Student: What surface does the binder cover?

Tutor: A patch of helices and loops on a cyclin-domain-containing protein from Agaricomycetes, mixing greasy side chains with charged ones. All structures and outcomes here are computed, and none comes from an assay.

Student: The target sequence is: MAADEERVGLPANYQDADVDHICQLLAIMFERLTSINDQIQLSPEHITRFHSANVPPIPIIDYLRRIVRFTNVERTCLLSIMHYIDLICSRLPNFTLCSLTVHRIIITAVTCGSKALCDAFCTNSHYARVGGLPPLELARLEIDFLAAIDWRLVCTREVLQVYYENLALHSGDRFYITSSDATESDADSDVELLAESRSPSPSEAPASAIVTVSASPVVLTAQLSPEQRRSSANPAPPPTIEQEAAFEQFKRSTRS

The starting minibinder, with 84 residues, is: DEDELEELLEELIEALKKKTGAKVKFFGISSSNFVTLILFNDDNDVFWFKIFRNKKSFRFSPSSSSSSEELEEIFKFLLELLNR

Computed backbone of the complex, before any changes:
Amino acid sequence: MAADEERVGLPANYQDADVDHICQLLAIMFERLTSINDQIQLSPEHITRFHSANVPPIPIIDYLRRIVRFTNVERTCLLSIMHYIDLICSRLPNFTLCSLTVHRIIITAVTCGSKALCDAFCTNSHYARVGGLPPLELARLEIDFLAAIDWRLVCTREVLQVYYENLALHSGDRFYITSSDATESDADSDVELLAESRSPSPSEAPASAIVTVSASPVVLTAQLSPEQRRSSANPAPPPTIEQEAAFEQFKRSTRS
Amino acid sequence: DEDELEELLEELIEALKKKTGAKVKFFGISSSNFVTLILFNDDNDVFWFKIFRNKKSFRFSPSSSSSSEELEEIFKFLLELLNR
Repeated sequence: MAADEERVGLPANYQDADVDHICQLLAIMFERLTSINDQIQLSPEHITRFHSANVPPIPIIDYLRRIVRFTNVERTCLLSIMHYIDLICSRLPNFTLCSLTVHRIIITAVTCGSKALCDAFCTNSHYARVGGLPPLELARLEIDFLAAIDWRLVCTREVLQVYYENLALHSGDRFYITSSDATESDADSDVELLAESRSPSPSEAPASAIVTVSASPVVLTAQLSPEQRRSSANPAPPPTIEQEAAFEQFKRSTRS
Repeated sequence: DEDELEELLEELIEALKKKTGAKVKFFGISSSNFVTLILFNDDNDVFWFKIFRNKKSFRFSPSSSSSSEELEEIFKFLLELLNR
């Protein structure tokens, strides 16, 4: 069996992982999600500002690599993209991560995440250039994105580690997480040690405008179908005038 | 120094409430290294303002070329406060 020779070993902790490996993990998950969700027929209530007129020709992996190269985005921000997508999917049951939305979601998430979490970040003109968008359009996406995630920009190290492990698990045997703790020890004593990492969270909901980091268990909501997500939500409201107008504009641009 | 920054932030929050009323909203993210303030209004103007605790320096990023008088006034107030 040569599977181990074809598989890529990842360090146990996401903070030690090669940035390009994180990009590959994300691209695998995004390709899977978009291939599934591209089968969903568009309707006015599903159109958002994140929908592009055409599927961008650049593959997701190359888009992520371009962002890494030209924005120096950090590992924390890259993994946070998955968290933000889960938040959006849990809050907006009509939203899908599809080939028409994934690129604009990625660059917007990087823009907001870098500004929120990193010491250094780029100008909006630079993020827009890297992402292939007009700067004004990126500005509009920022506010839509922040509202969609309910301003929950911070993801804890523990939650990011869970995303890292789940991405590796869903990589189709291309990646596996190696045991990097003392190889002579009972690191293989296994996952029961994780039960103690879930100490009770302190109350972090003061009525102030400044929010510190919160810790919550992660649910991979983006992997649920829109129908599964809708089973826990109210029926979809009828499209707004703005949604109808955006859908008509979208139909015109996709047919041209 | 950290106590001074927290006092300045309390003054800033009170001034923002007074200057903006309900027209400009804000959201803050606090960490050990910095405080990030996000200012926004109903016209889709978003301004990011990061104040570094150790250096009393700041970075900002307007999301558009908006010239909202309210946000520009807040920028000038923040700059004045941080440069004192």

Each step mutates the baseline, the best binder so far. True or false: F34Q/F40N/V46A strengthens binding.

Tutor: False; predicted binding gets weaker. Loop residue Phe34 rests on target Leu117, and strand residue Phe40 on target Trp151, while Val46 grazes the surface. The variant has no reliable pose, perhaps because it gives up so much hydrophobic surface.

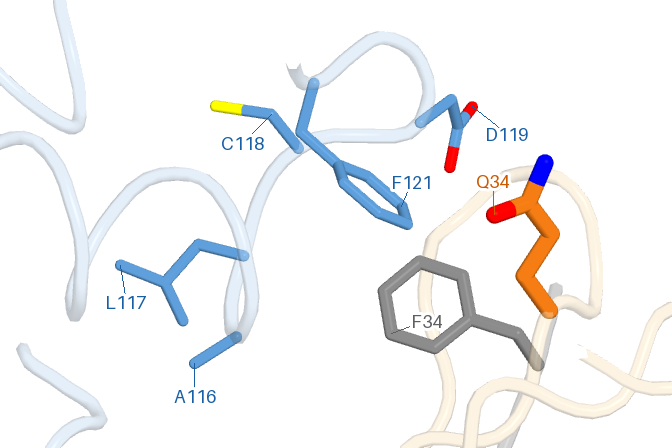
F34Q near target Leu117 and Asp119, with the old side chain gray, the new one orange and target residues blue. Dashes in these pictures mark polar contacts in a single prediction; the discussion ignores those that don't recur across predictions.

Student: If I introduce S30A/R59Q, does binding go down?

Tutor: No, it holds about steady in the model, in a different pose. Position 30 loses a marginal contact. Gln59 lies against target Phe121 as arginine did and adds a backbone hydrogen bond, so the charge seems dispensable.

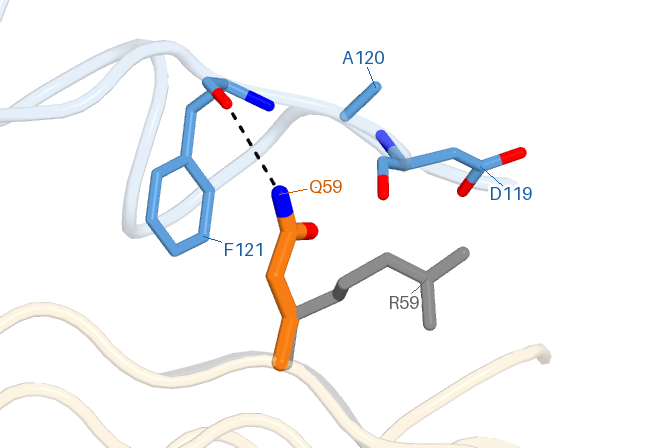
R59Q beside target Asp119, Ala120 and Phe121.

Student: Will F26P/F34L/N44I let the binder engage more strongly?

Tutor: No, less strongly by prediction, and its placement becomes uncertain. Phe34 had covered target Leu117, and Asn44 target Ile143. Phe26 had no stable contact, but proline could disrupt its strand.

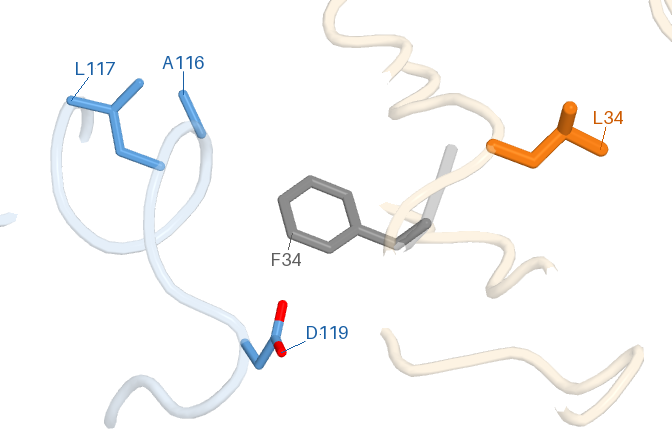
F34L near target Ala116, Leu117 and Asp119.

Student: True or false: W48D/F52H strengthens binding.

Tutor: False; predicted binding gets far weaker, with no dependable pose. Strand residue Trp48 sits among target Cys112, Lys115, Ala116, Leu146 and Leu153 and hydrogen-bonds to Glu142. Aspartate would underfill that site and face a like charge, though replacing Phe52, against target Asp119, may also matter.

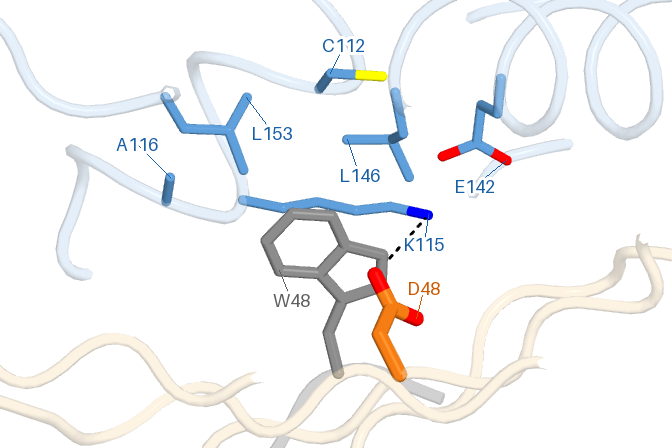
W48D among target Cys112, Lys115, Ala116, Glu142, Leu146 and Leu153.

Student: With V35A/K50H, does binding go down?

Tutor: Yes, it is predicted to drop, and the pose is unresolved. Val35 has no lasting contact, but strand residue Lys50 hydrogen-bonds to the target backbone at Lys115, Ala116 and Cys118. Histidine is probably too short to do likewise.

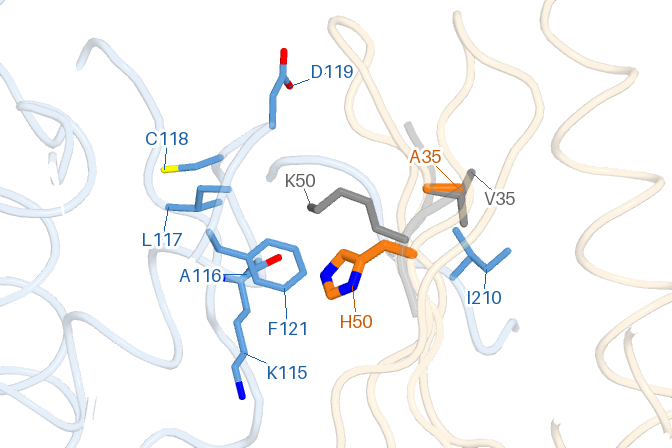
K50H and V35A, with target residues Lys115 to Asp119, Phe121 and Ile210.

Student: Will I13E/I38N give stronger engagement?

Tutor: No, much weaker, the model says, finding no convincing pose. Helix residue Ile13 meets target Ile210, and strand residue Ile38 meets target Trp151. Polar replacements likely suit those partners poorly and may unsettle the binder's fold.

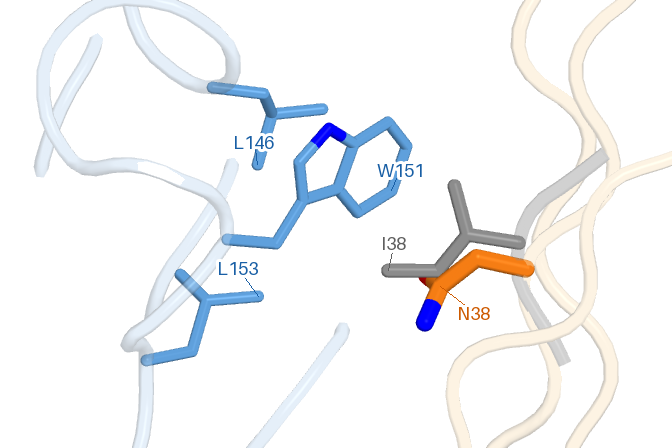
I38N near target Leu146, Trp151 and Leu153.

Student: True or false: S30W/S63V strengthens binding.

Tutor: False; predicted binding is essentially unchanged. Trp30 only brushes the target. Val63 trades a backbone hydrogen bond with target Asn124 for packing on Lys115 and Phe121. As the binder shifts, gains and losses elsewhere appear to cancel.

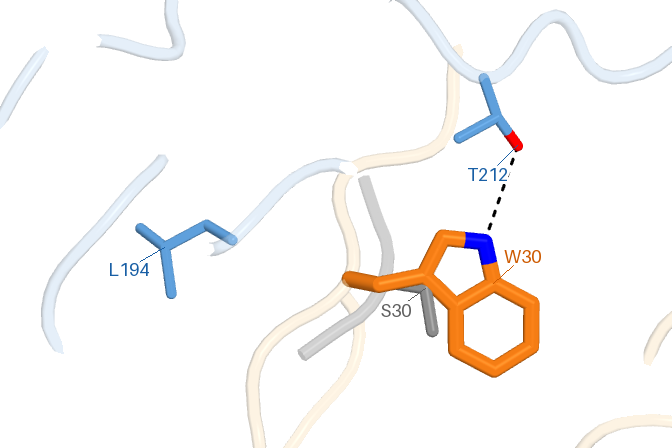
S30W near target Leu194 and Thr212.

Student: Does I38V/P62S make binding go down?

Tutor: No, predicted binding goes up, and this becomes the baseline. Val38 keeps the contact with target Trp151, and Ser62, like proline, skims target Asn124. A shift brings binder Val46 against target Leu146, which may explain the gain.

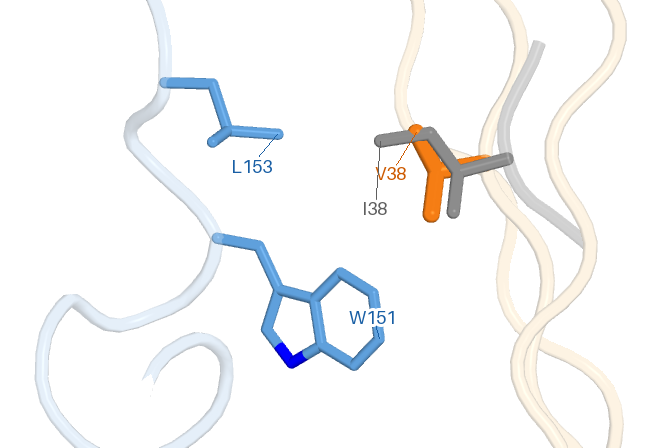
I38V beside target Trp151 and Leu153.

Student: Will V35A/S63D make it engage more strongly?

Tutor: No, less strongly in the prediction. Position 35 still lacks a firm contact. Loop residue Asp63 hydrogen-bonds to target Asn124 but sits near Glu142, which probably repels it. Binder Ser61 also loses its hold on target Lys115, and binder Lys50 its bond to target Ala116.

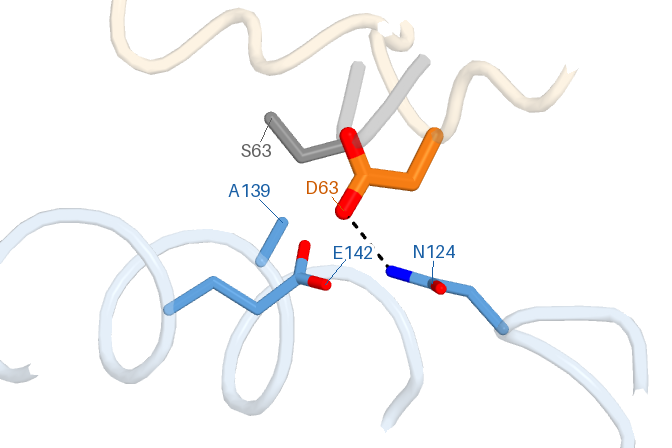
S63D near target Asn124, Ala139 and Glu142.

Student: True or false: N44I/K50H strengthens binding.

Tutor: False; computed binding gets far weaker, with no trustworthy pose. Asn44's contact with target Ile143 and Lys50's backbone bonds are both at stake. Each mutation has appeared in an earlier weakened variant, but neither appears alone.

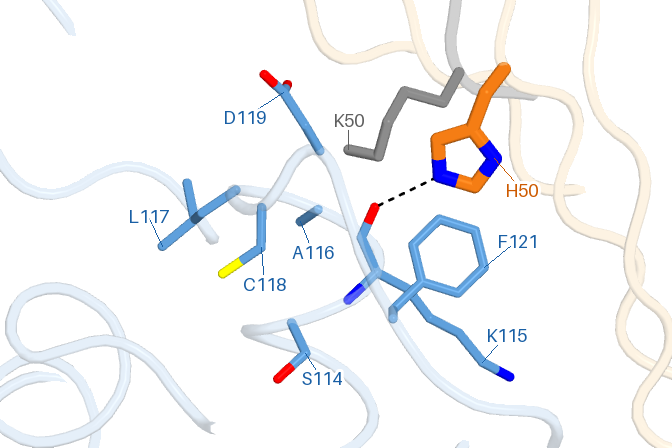
K50H beside target residues Ser114 to Asp119 and Phe121.

Student: If I introduce F40L/S64A, does binding go down?

Tutor: No, it rises in the model, so both carry forward. Leu40 preserves hydrophobic packing on target Trp151, while position 64 has no steady partner. The binder shifts and its Phe27 gains target Phe250, a possible benefit, although binder Lys50 loses its bond to target Ala116.

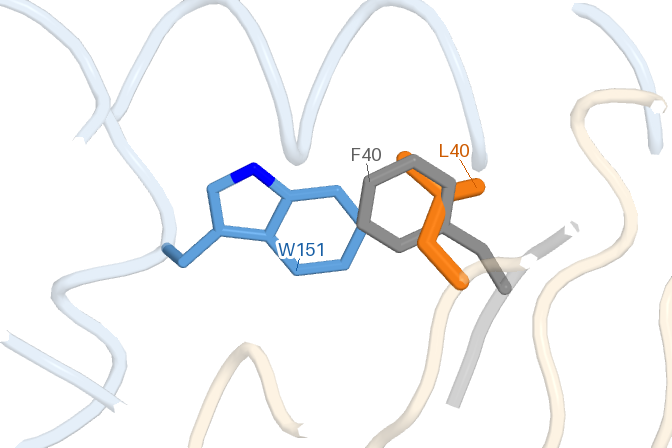
F40L beside target Trp151.

Student: Will F27Y/S31M let it engage more strongly?

Tutor: No, less strongly, as modelled. Strand residue Phe27 nestles against target Phe247 and Phe250, whereas Tyr27 makes no lasting contact; its hydroxyl may suit that greasy spot poorly. Position 31 has no stable partner either way.

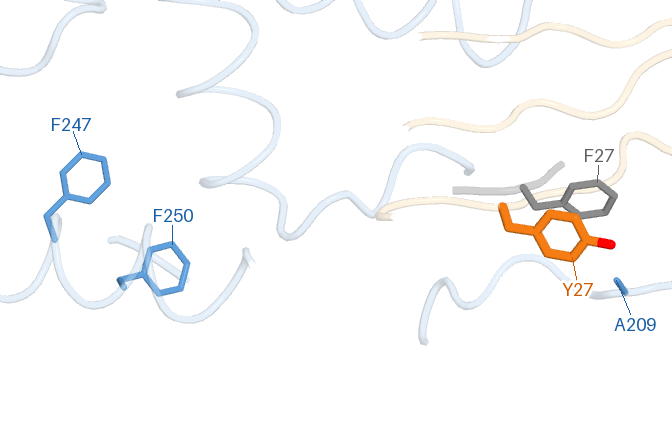
F27Y near target Ala209, Phe247 and Phe250.

Student: True or false: S30P/N33K/S66L strengthens binding.

Tutor: True, predicted binding improves, giving a new baseline. Two loop positions find partners: Pro30 packs against target Leu117 and Val154, and Lys33 forms a salt bridge with target Asp119, which asparagine only grazed. Leu66 has no steady contact. Binder Thr36 gains target Ala116, while binder Phe27 leaves target Phe250. The loop contacts plausibly help, but no mutation is isolated.

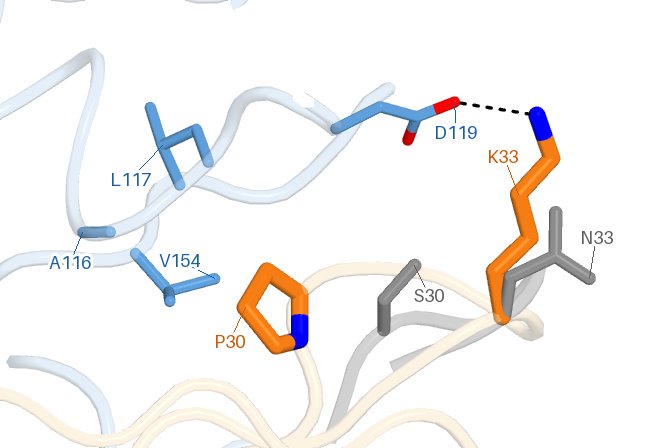
S30P and N33K near target Ala116, Leu117, Asp119 and Val154.

Student: With F34Q/W48Q, does binding go down?

Tutor: Yes, predicted binding drops sharply, and no clear pose emerges. Phe34 spans target Leu117, Cys118 and Asp119, and Trp48 fills its site by target Leu146. Glutamine can hydrogen-bond, but presumably cannot replace either ring's broad surface.

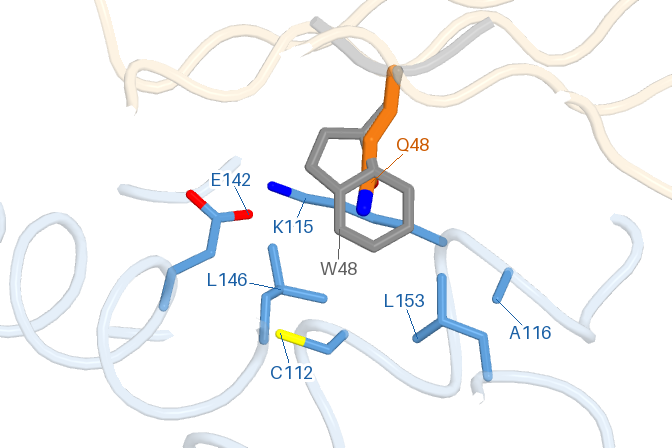
W48Q among target Cys112, Lys115, Ala116, Glu142, Leu146 and Leu153.

Student: Will F26E/K50R give stronger engagement?

Tutor: No, far weaker by prediction, in a different pose. Phe26 has by now settled on target Leu153 and Val154, and glutamate loses that packing. Arg50 still bonds to the target backbone, adding Asp119. I suspect the lost ring, though bulkier arginine could also displace the binder.

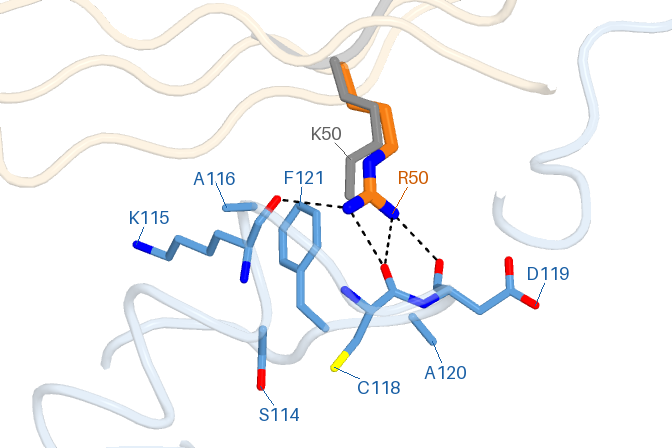
K50R near target Lys115, Cys118, Asp119 and Phe121.

Student: True or false: I29Q/R53I strengthens binding.

Tutor: True, modelled binding improves, and both are kept. The pose shifts, but neither loop position touches the target consistently before or after, so contacts don't explain the gain.

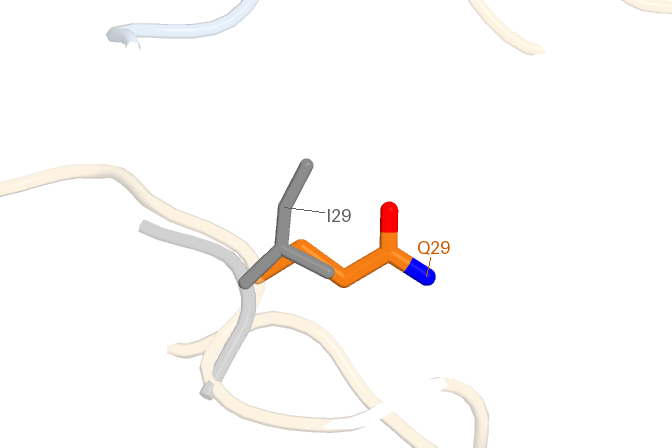
I29Q, with no target residue close enough to be drawn.

Student: Which design is best overall?

Tutor: That last one, predicted to bind far better than the start, with a confidently modelled interface. It carries I29Q/S30P/N33K/I38V/F40L/R53I/P62S/S64A/S66L, and its sequence is: DEDELEELLEELIEALKKKTGAKVKFFGQPSSKFVTLVLLNDDNDVFWFKIFINKKSFRFSSSASLSSEELEEIFKFLLELLNR

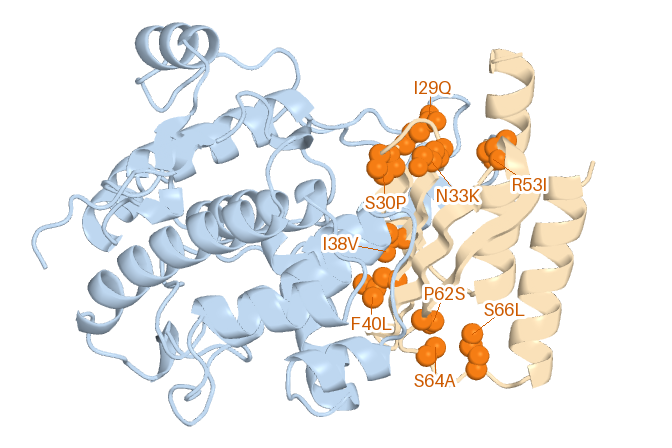
The final complex, with the target pale blue, the binder pale orange and side chains that differ from the start as orange spheres.

Student: So what does this target want?

Tutor: Mutations came in groups, so individual roles are inferred. The predictions favor binder Trp48 in the site by target Leu146 and Glu142, and binder Lys50 reaching the target backbone around Lys115. They favor greasy cover: binder Phe26, Pro30 and Phe34 over target Leu117, Leu153 and Val154, binder Val46 on target Ile143 and Leu146, and modest nonpolar side chains at binder positions 38 and 40 against target Trp151. At the edge, binder Lys33 pairs with target Asp119, and binder Ser61 hydrogen-bonds to target Lys115.

They disfavor polar replacements at binder positions 26, 34, 38, 40 and 48, histidine at 50, and an acid near target Glu142.